The target was the RlpA-like protein double-psi beta-barrel domain-containing protein from Hymenoscyphus.

Target sequence: MQFPECILATLALSLPLASAFSGKATFYEPNGLGSCGQQLTADSGTVALSRSHDGNCGRTVRVNLNGRSVTAKVADACSGCVSDGIDLTKSKFLELGGNTGTASLSVSWDFV

Starting nanobody, numbered sequentially along the chain: QVQLVETGGGSVQAGDSLTLSCAASERIFSIDTMGWYRQVPGKEREPVAALNLGWGTPNYADSVEGRFTISRDNAKNTMYLRMSSLKPEDTAVYYCAAIQHLGGGGRKIYWGQGTQVTVSS

Here is the predicted structure of the unmutated complex.
Amino acid sequence: MQFPECILATLALSLPLASAFSGKATFYEPNGLGSCGQQLTADSGTVALSRSHDGNCGRTVRVNLNGRSVTAKVADACSGCVSDGIDLTKSKFLELGGNTGTASLSVSWDFV
Amino acid sequence: QVQLVETGGGSVQAGDSLTLSCAASERIFSIDTMGWYRQVPGKEREPVAALNLGWGTPNYADSVEGRFTISRDNAKNTMYLRMSSLKPEDTAVYYCAAIQHLGGGGRKIYWGQGTQVTVSS
């Protein structure tokens, strides 16, 4: 039993890690200012989060789908993203395995 | 329909200050960002300042940082751009913008009509 594994000070020896968020990932092609003040393009490698995740500008998320994993920096807000939905810049959506004909992907993601 | 109206433009001398206002004609739903752009004739419209409406963090173009301040009066649904230490290079038409981001390519920018700022030496 690995006692020194990164278990928080609370002793539940197999404390579950915080669950990843689950949601729809869509893509967009920004051309201009994002909510975090960065100039954005389809190739910025960034993500927009819903209003329930406000205050996370500059943080990095890891997005997982079917054994693929990409990272993206939070640089925008998406008030139309439902709950834990995210809107990736096009380059990151393609990297994750989407294409321009794909309406959405069902992903898991979390802050890293 | 959202209508944005800029006011406060005018002619001033280098070193002067000027405050622009941007008022929305009706309540704006699902707006994520408000900001200011400017345009010199013959050039593309360039961003000047932005304010994240959820967190309230302002951001500025390098050319205006330290001189311009964006702010919002939530009670009045009005955004401001305080411009100090104005230079002739700040001469442009200034546009207010509101960005609605619905996801999945549903991103819309609402523009104001613009207000002229002229800075003479």
């Amino acid at each position: 039993m690995q006692f020194p594994e990164c278990i928080l000070a609370t002793l539940a020896l197999s404390l579950p890690l915080a669950s990843a968020f689950s949601g729809k990932a869509t893509f967009y092609e920004p051309n201009g200012l994002g909510s975090c003040g960065q100039q954005l393009t389809a190739d910025s490698g960034t993500v927009a989060l819903s209003r329930s995740h406000d205050g996370n500008c500059g943080r990095t998320v890891r997005v997982n789908l079917n054994g693929r994993s990409v990272t993206a920096k939070v640089a925008d807000a998406c008030s139309g993203c439902v709950s834990d939905g995210i809107d990736l810049t096009k380059s990151k959506f393609l990297e994750l395995g989407g294409n321009t004909g794909t309406a959405s992907l069902s992903v898991s993601w979390d802050f890293v | 329909q959202v209508q944005l109206v800029e006011t406060g433009g005018g002619s001033v001398q280098a070193g002067d200050s000027l405050t622009l206002s941007c008022a929305a004609s009706e309540r704006i739903f699902s707006i994520d960002t408000m900001g200011w752009y400017r345009q010199v004739p013959g050039k593309e419209r360039e961003p000047v300042a932005a304010l994240n409406l959820g967190w309230g963090t302002p951001n500025y173009a390098d050319s205006v940082e330290g001189r311009f301040t964006i702010s919002r009066d939530n009670a009045k649904n009005t955004m401001y751009l305080r411009m100090s230490s104005l230079k002739p290079e700040d001469t442009a038409v200034y546009y207010c913008a509101a960005i609605q981001h619905l996801g999945g390519g549903g991103r819309k920018i609402y523009w104001g009509q613009g207000t002229q700022v002229t800075v003479s030496s």

All structures and effects on binding described here came from structure prediction and are plausible estimates, not measurements.

The first design changed the binder's A to Y at position 50 and G to A at position 103. A50, in CDR2, had rested against target L33, while G103, in CDR3, had grazed target T26, C78, C81 and D87. The pair was expected to reduce affinity sharply, and the starting sequence remained the parent sequence. No reliable binding pose emerged. Either larger side chain may have crowded the interface.

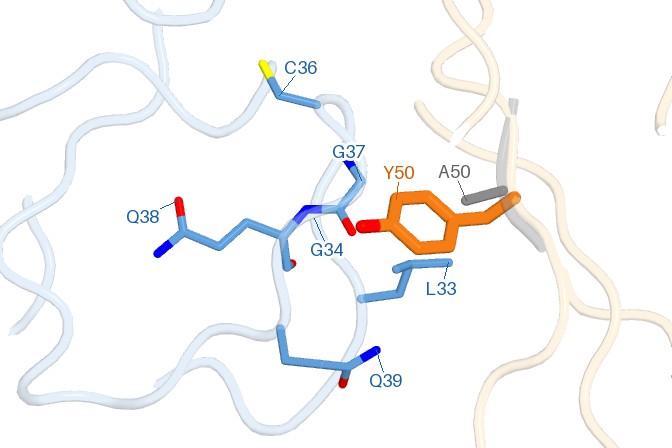
A to Y at position 50, overlaid on the earlier design's pose near target L33 and G37, with the old side chain gray, the new one orange and target residues blue. In every panel, a dashed line is a polar contact in that particular model; the text goes by what most predictions agree on, which may be fewer bonds.

Two CDR3 edits followed, G to S at position 105 and I to Q at position 109. G105 had formed a backbone hydrogen bond with target F27, and I109 had made no lasting contact. This design was expected to enhance affinity and became the parent sequence. S105 lost the bond, Q109 brushed target N31, G32 and L33, and the binder's framework residue Y37 gained a hydrogen bond to target Q39. These new polar neighbors may have helped, but neither edit could be credited alone.

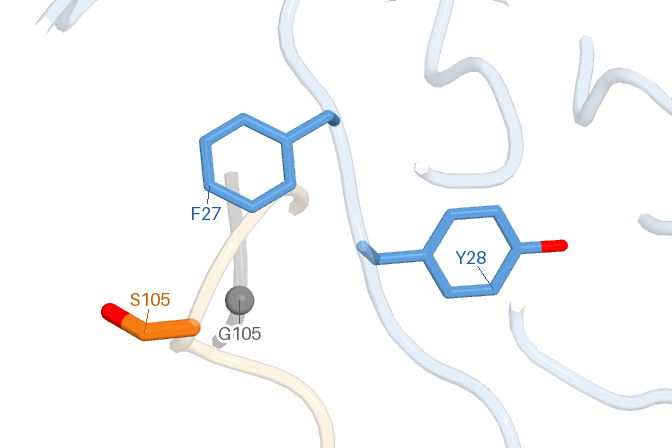
G to S at position 105, beside target F27 and Y28.

Next came R to V at position 107 in CDR3. The arginine had lain against target Y28, hydrogen-bonded to the L33 backbone and formed a salt bridge with D76. Affinity was expected to fall, so the edit was dropped. Valine kept only the Y28 contact and was probably too short to replace the other interactions.

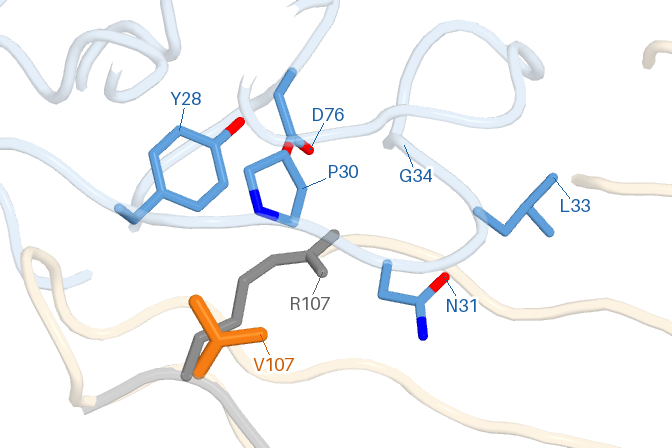
R to V at position 107, near target Y28, L33 and D76.

The edit A to Y at position 50 was then made alone, again replacing the small contact with target L33. It was expected to reduce affinity and was discarded. Tyrosine touched L33 and hydrogen-bonded to the target's G37 backbone, but binder T33 lost its contact with L33 and binder Y37 lost its hydrogen bond there. The ring apparently disturbed its neighbors' hold on this leucine.

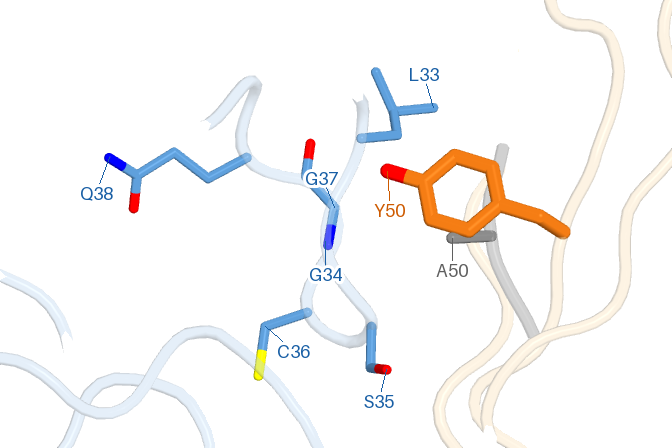
A to Y at position 50, near target L33 and G37.

Another design combined W to H at position 55 in CDR2 with H to Y at position 101 in CDR3. W55 had hydrogen-bonded to target D54. H101 had nestled among target Y28, A77, C78 and D87, with hydrogen bonds to A77, S79, G80 and D87. A large loss of affinity was expected, and the parent sequence stood. The complex could not be modelled confidently. Tyrosine may have fitted poorly in histidine's polar niche, though the edits were not separated.

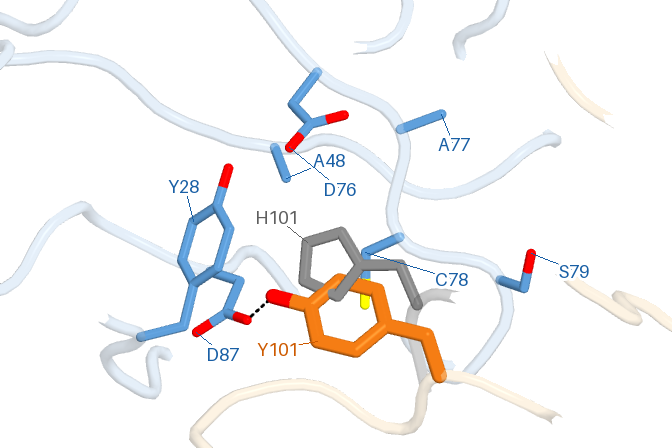
H to Y at position 101, among target Y28, D76, A77, C78 and D87.

In CDR3, I to D at position 99 was paired with Q to H at position 109. I99 had pressed against target L33, and Q109 had skimmed N31 through L33. The pair was expected to reduce affinity greatly and was rejected. No dependable pose was found, perhaps because a carboxylate beside leucine would shed water without gaining a polar partner.

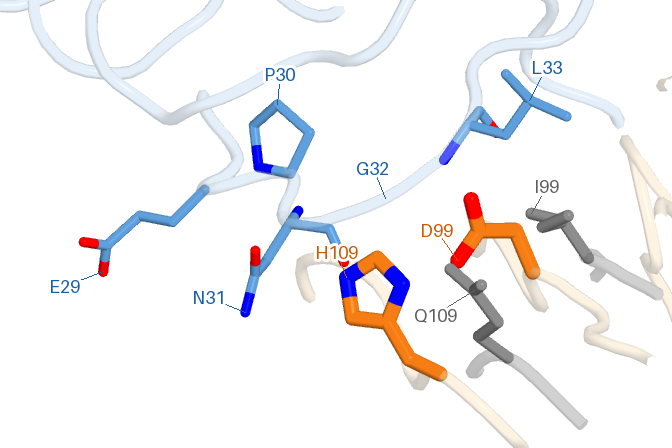
I to D at position 99 and Q to H at position 109, near target N31, G32 and L33.

The next design carried N to L at position 59 in CDR2 and R to G at position 107. N59 had hydrogen-bonded to the target's S35 backbone and touched C36, while R107 had engaged target Y28, L33 and D76. With affinity expected to decline, neither edit was kept. Leucine met target C36 and G37 without the hydrogen bond, and glycine made no lasting contact. Either loss could have contributed.

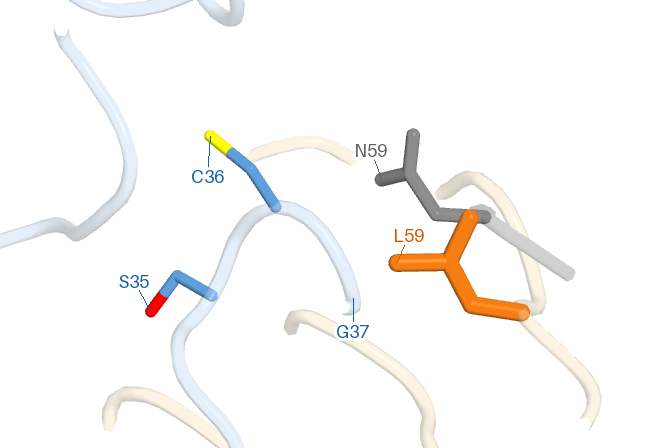
N to L at position 59, beside target S35, C36 and G37.

D to R at position 32 in CDR1 accompanied A to V at position 50. D32 had formed a salt bridge with target R51 and hydrogen bonds with S79, and A50 had touched target L33. Expected affinity dropped steeply, leaving the parent sequence unchanged. The design had no trustworthy pose. Arginine may have repelled R51, or valine may have crowded L33.

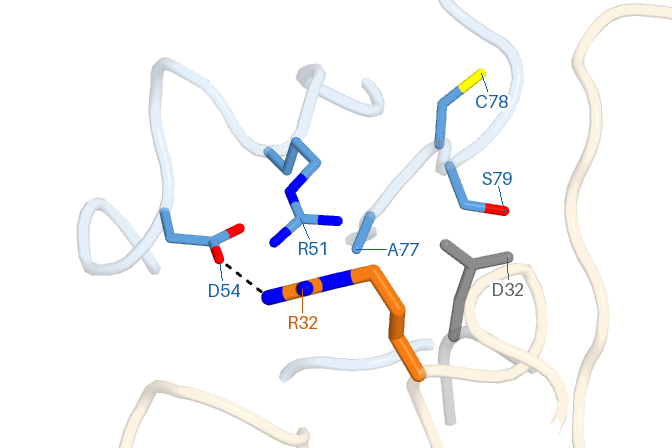
D to R at position 32, near target R51 and S79.

G to W at position 103 was tried with Q to E at position 109. The glycine had lightly touched target C78 and D87, and the glutamine N31 through L33. These edits were expected to reduce affinity severely and were set aside. No convincing complex formed in the prediction. Tryptophan's bulk was a plausible cause, although the added charge could also have mattered.

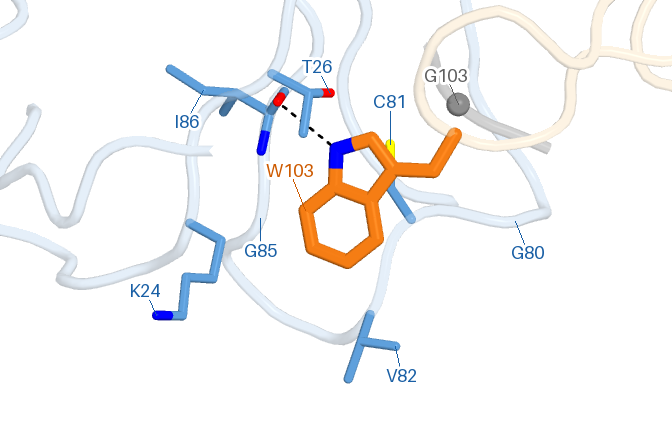
G to W at position 103, near target T26, G80 and C81.

The following design made the edits T to I at position 57 in CDR2 and R to W at position 107. T57 had lacked a stable contact, whereas R107 had reached target Y28, L33 and D76. Together they were expected to enhance affinity, giving a new parent sequence. I57 grazed target G55, W107 spread across target Y28, P30, N31 and G32, and binder H101 gained a hydrogen bond to target D76. The broad ring may have compensated for the lost salt bridge as valine and glycine could not, though its effect was not isolated.

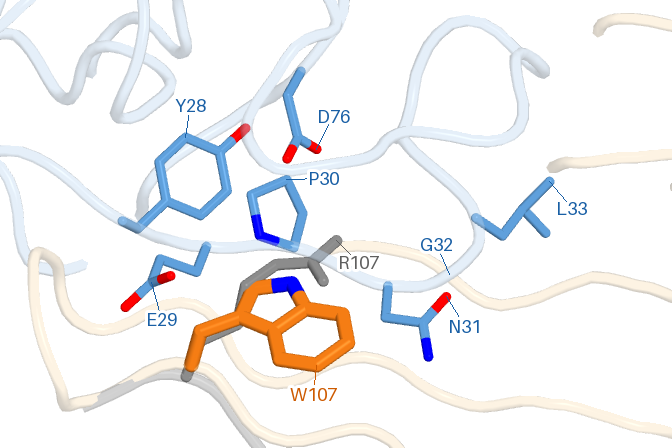
R to W at position 107, near target Y28, P30, N31 and G32.

A single edit, I to P at position 99, replaced a side chain that had leaned on target L33. It was expected to reduce affinity and was not retained. Proline still touched L33, but binder T33 no longer did. Isoleucine probably completed the nonpolar enclosure of this leucine better.

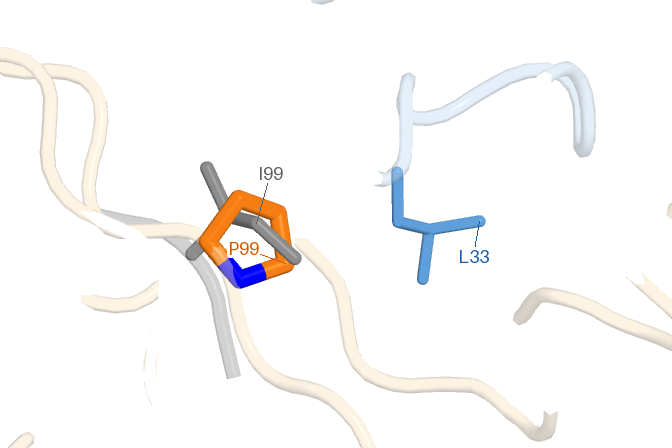
I to P at position 99, beside target L33.

G to N at position 104 altered a CDR3 residue whose backbone had hydrogen-bonded to target D87. Weaker binding was expected, and glycine stayed. N104 touched target T26 and bonded to it through the backbone, losing D87. Adding a side chain seemingly shifted the loop away from a better partner.

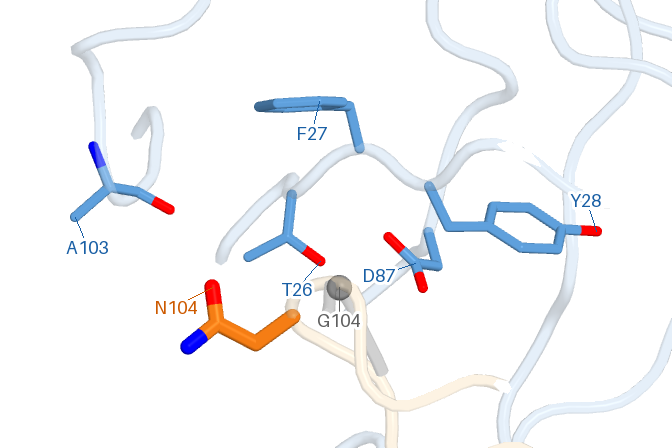
G to N at position 104, near target T26 and D87.

D to N at position 32 removed the charge from a residue that had hydrogen-bonded to the side chain and backbone of target S79. This was expected to reduce affinity, so aspartate remained. Asparagine turned to target A77 instead, and binder H101 lost its backbone bond to target G80. The carboxylate was probably the better acceptor for S79.

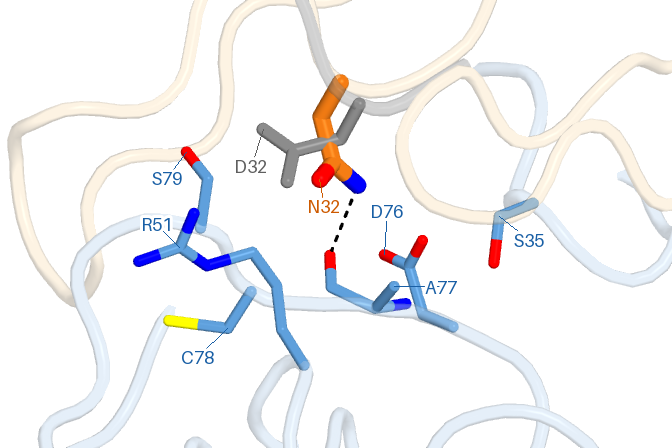
D to N at position 32, near target A77 and S79.

G to P at position 54 in CDR2 was joined by G to L at position 104. G54 had brushed target D54, and G104 had bonded to target D87. The expected loss of affinity was large, and both edits were abandoned. P54 grazed target R51 and D54, while L104 met T26 and gave up D87. This echoed asparagine at position 104, though proline's rigidity may have added to the cost.

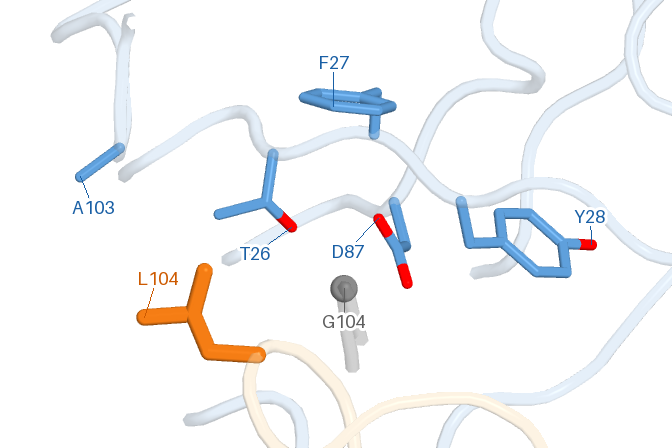
G to L at position 104, near target T26 and D87.

G to P at position 103 was made alone, at the glycine that had skimmed target C78 and D87. It was expected to reduce affinity sharply and was not adopted. Proline contacted target C78, G80 and C81, but binder H101 lost hydrogen bonds to target D76 and S79, and binder I99 left L33. The loop probably needed glycine's small size or flexibility to seat these residues.

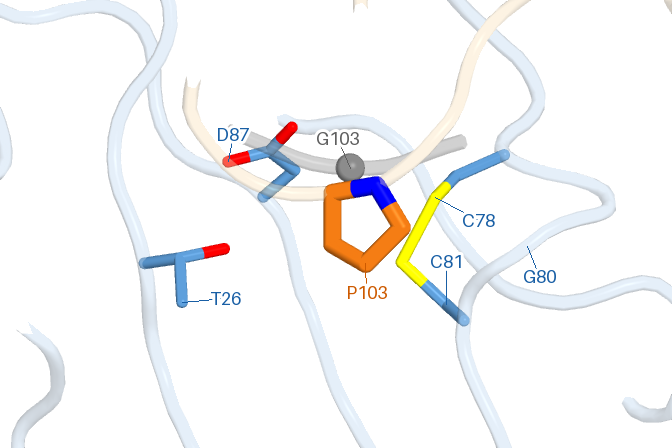
G to P at position 103, near target C78, G80 and C81.

N to Y at position 52 in CDR2 came with H to Y at position 101. N52 had touched target S35, and H101 had held its network around target Y28, D76 through G80, and D87. Much lower affinity was expected, and the parent sequence was retained. As in the earlier design containing Y101, no credible pose appeared, which implicated the loss of histidine without isolating it.

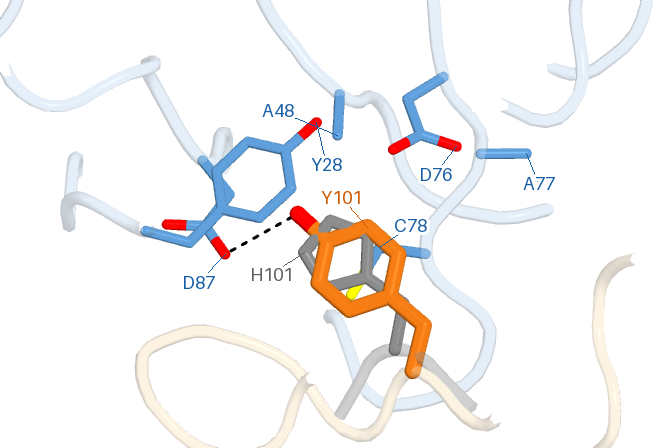
H to Y at position 101, among target Y28, D76, A77 and D87.

W to R at position 55 replaced a ring that had rested on target D54 and G55. The edit was expected to enhance affinity and entered the parent sequence. Arginine lay against D54 and hydrogen-bonded to its backbone. A positive side chain plausibly suited this acidic spot, although no salt bridge was seen.

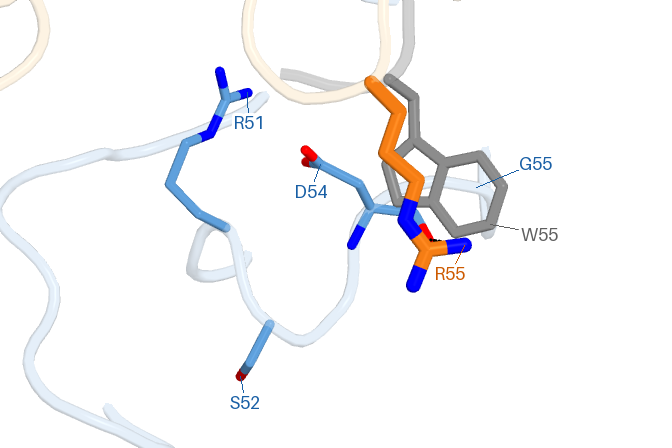
W to R at position 55, near target D54 and G55.

G to M at position 54 was combined with G to V at position 103. These glycines had lightly touched target R51 and D54, and target C78 and D87, respectively. Affinity was expected to fall greatly, and neither edit was carried forward. M54 pressed against R51 and D54, and V103 against target T26, G80 and C81, but binder H101 again lost its bond to target D76. As with proline at position 103, added contact may have displaced more valuable interactions.

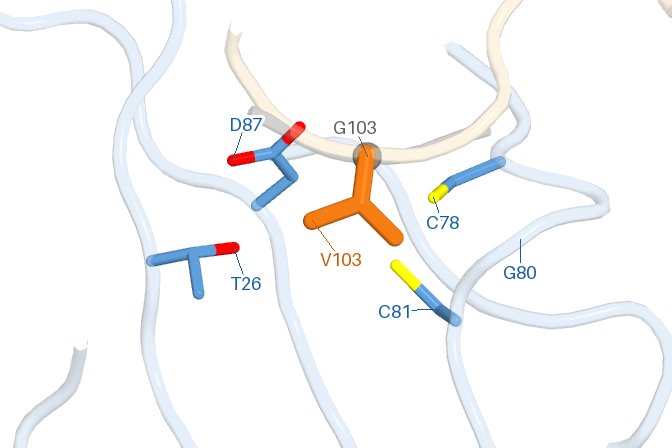
G to V at position 103, near target T26, G80 and C81.

The best design overall carried R55, I57, S105, Q109 and W107. It had a confidently modelled interface and was expected to enhance affinity greatly over the starting nanobody.

Final sequence: QVQLVETGGGSVQAGDSLTLSCAASERIFSIDTMGWYRQVPGKEREPVAALNLGRGIPNYADSVEGRFTISRDNAKNTMYLRMSSLKPEDTAVYYCAAIQHLGGSGWKQYWGQGTQVTVSS

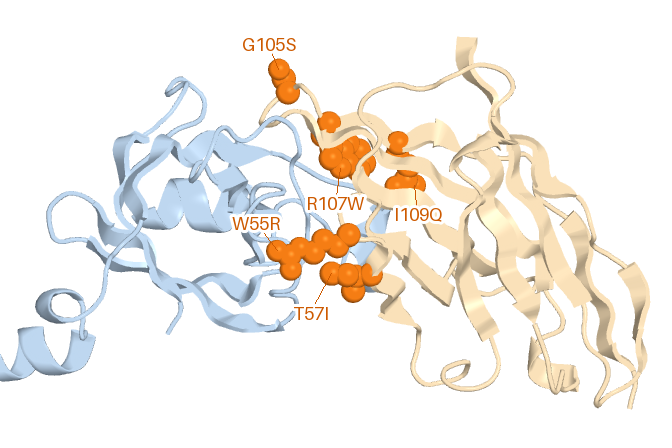
The final complex, with the target pale blue, the binder pale orange and side chains that differ from the start as orange spheres.

The predictions favored a binder that enclosed target L33 with T33, Y37, P47, a small A50 and a nonpolar I99. They favored histidine at position 101, hydrogen-bonded to target D76, D87 and the nearby backbone, and aspartate at position 32 to hold target S79. Arginine suited position 55 beside target D54. A broad aromatic ring at position 107, over target Y28 and P30 through G32, was favored together with I57, as was a neutral, polar Q109 together with S105.

The predictions disfavored replacing the binder's glycines at positions 103 and 104, enlarging position 50, shortening position 107 and removing the negative charge at position 32. New contacts generally did not pay when they loosened the hold on target L33 or disturbed the hydrogen bonds of binder H101.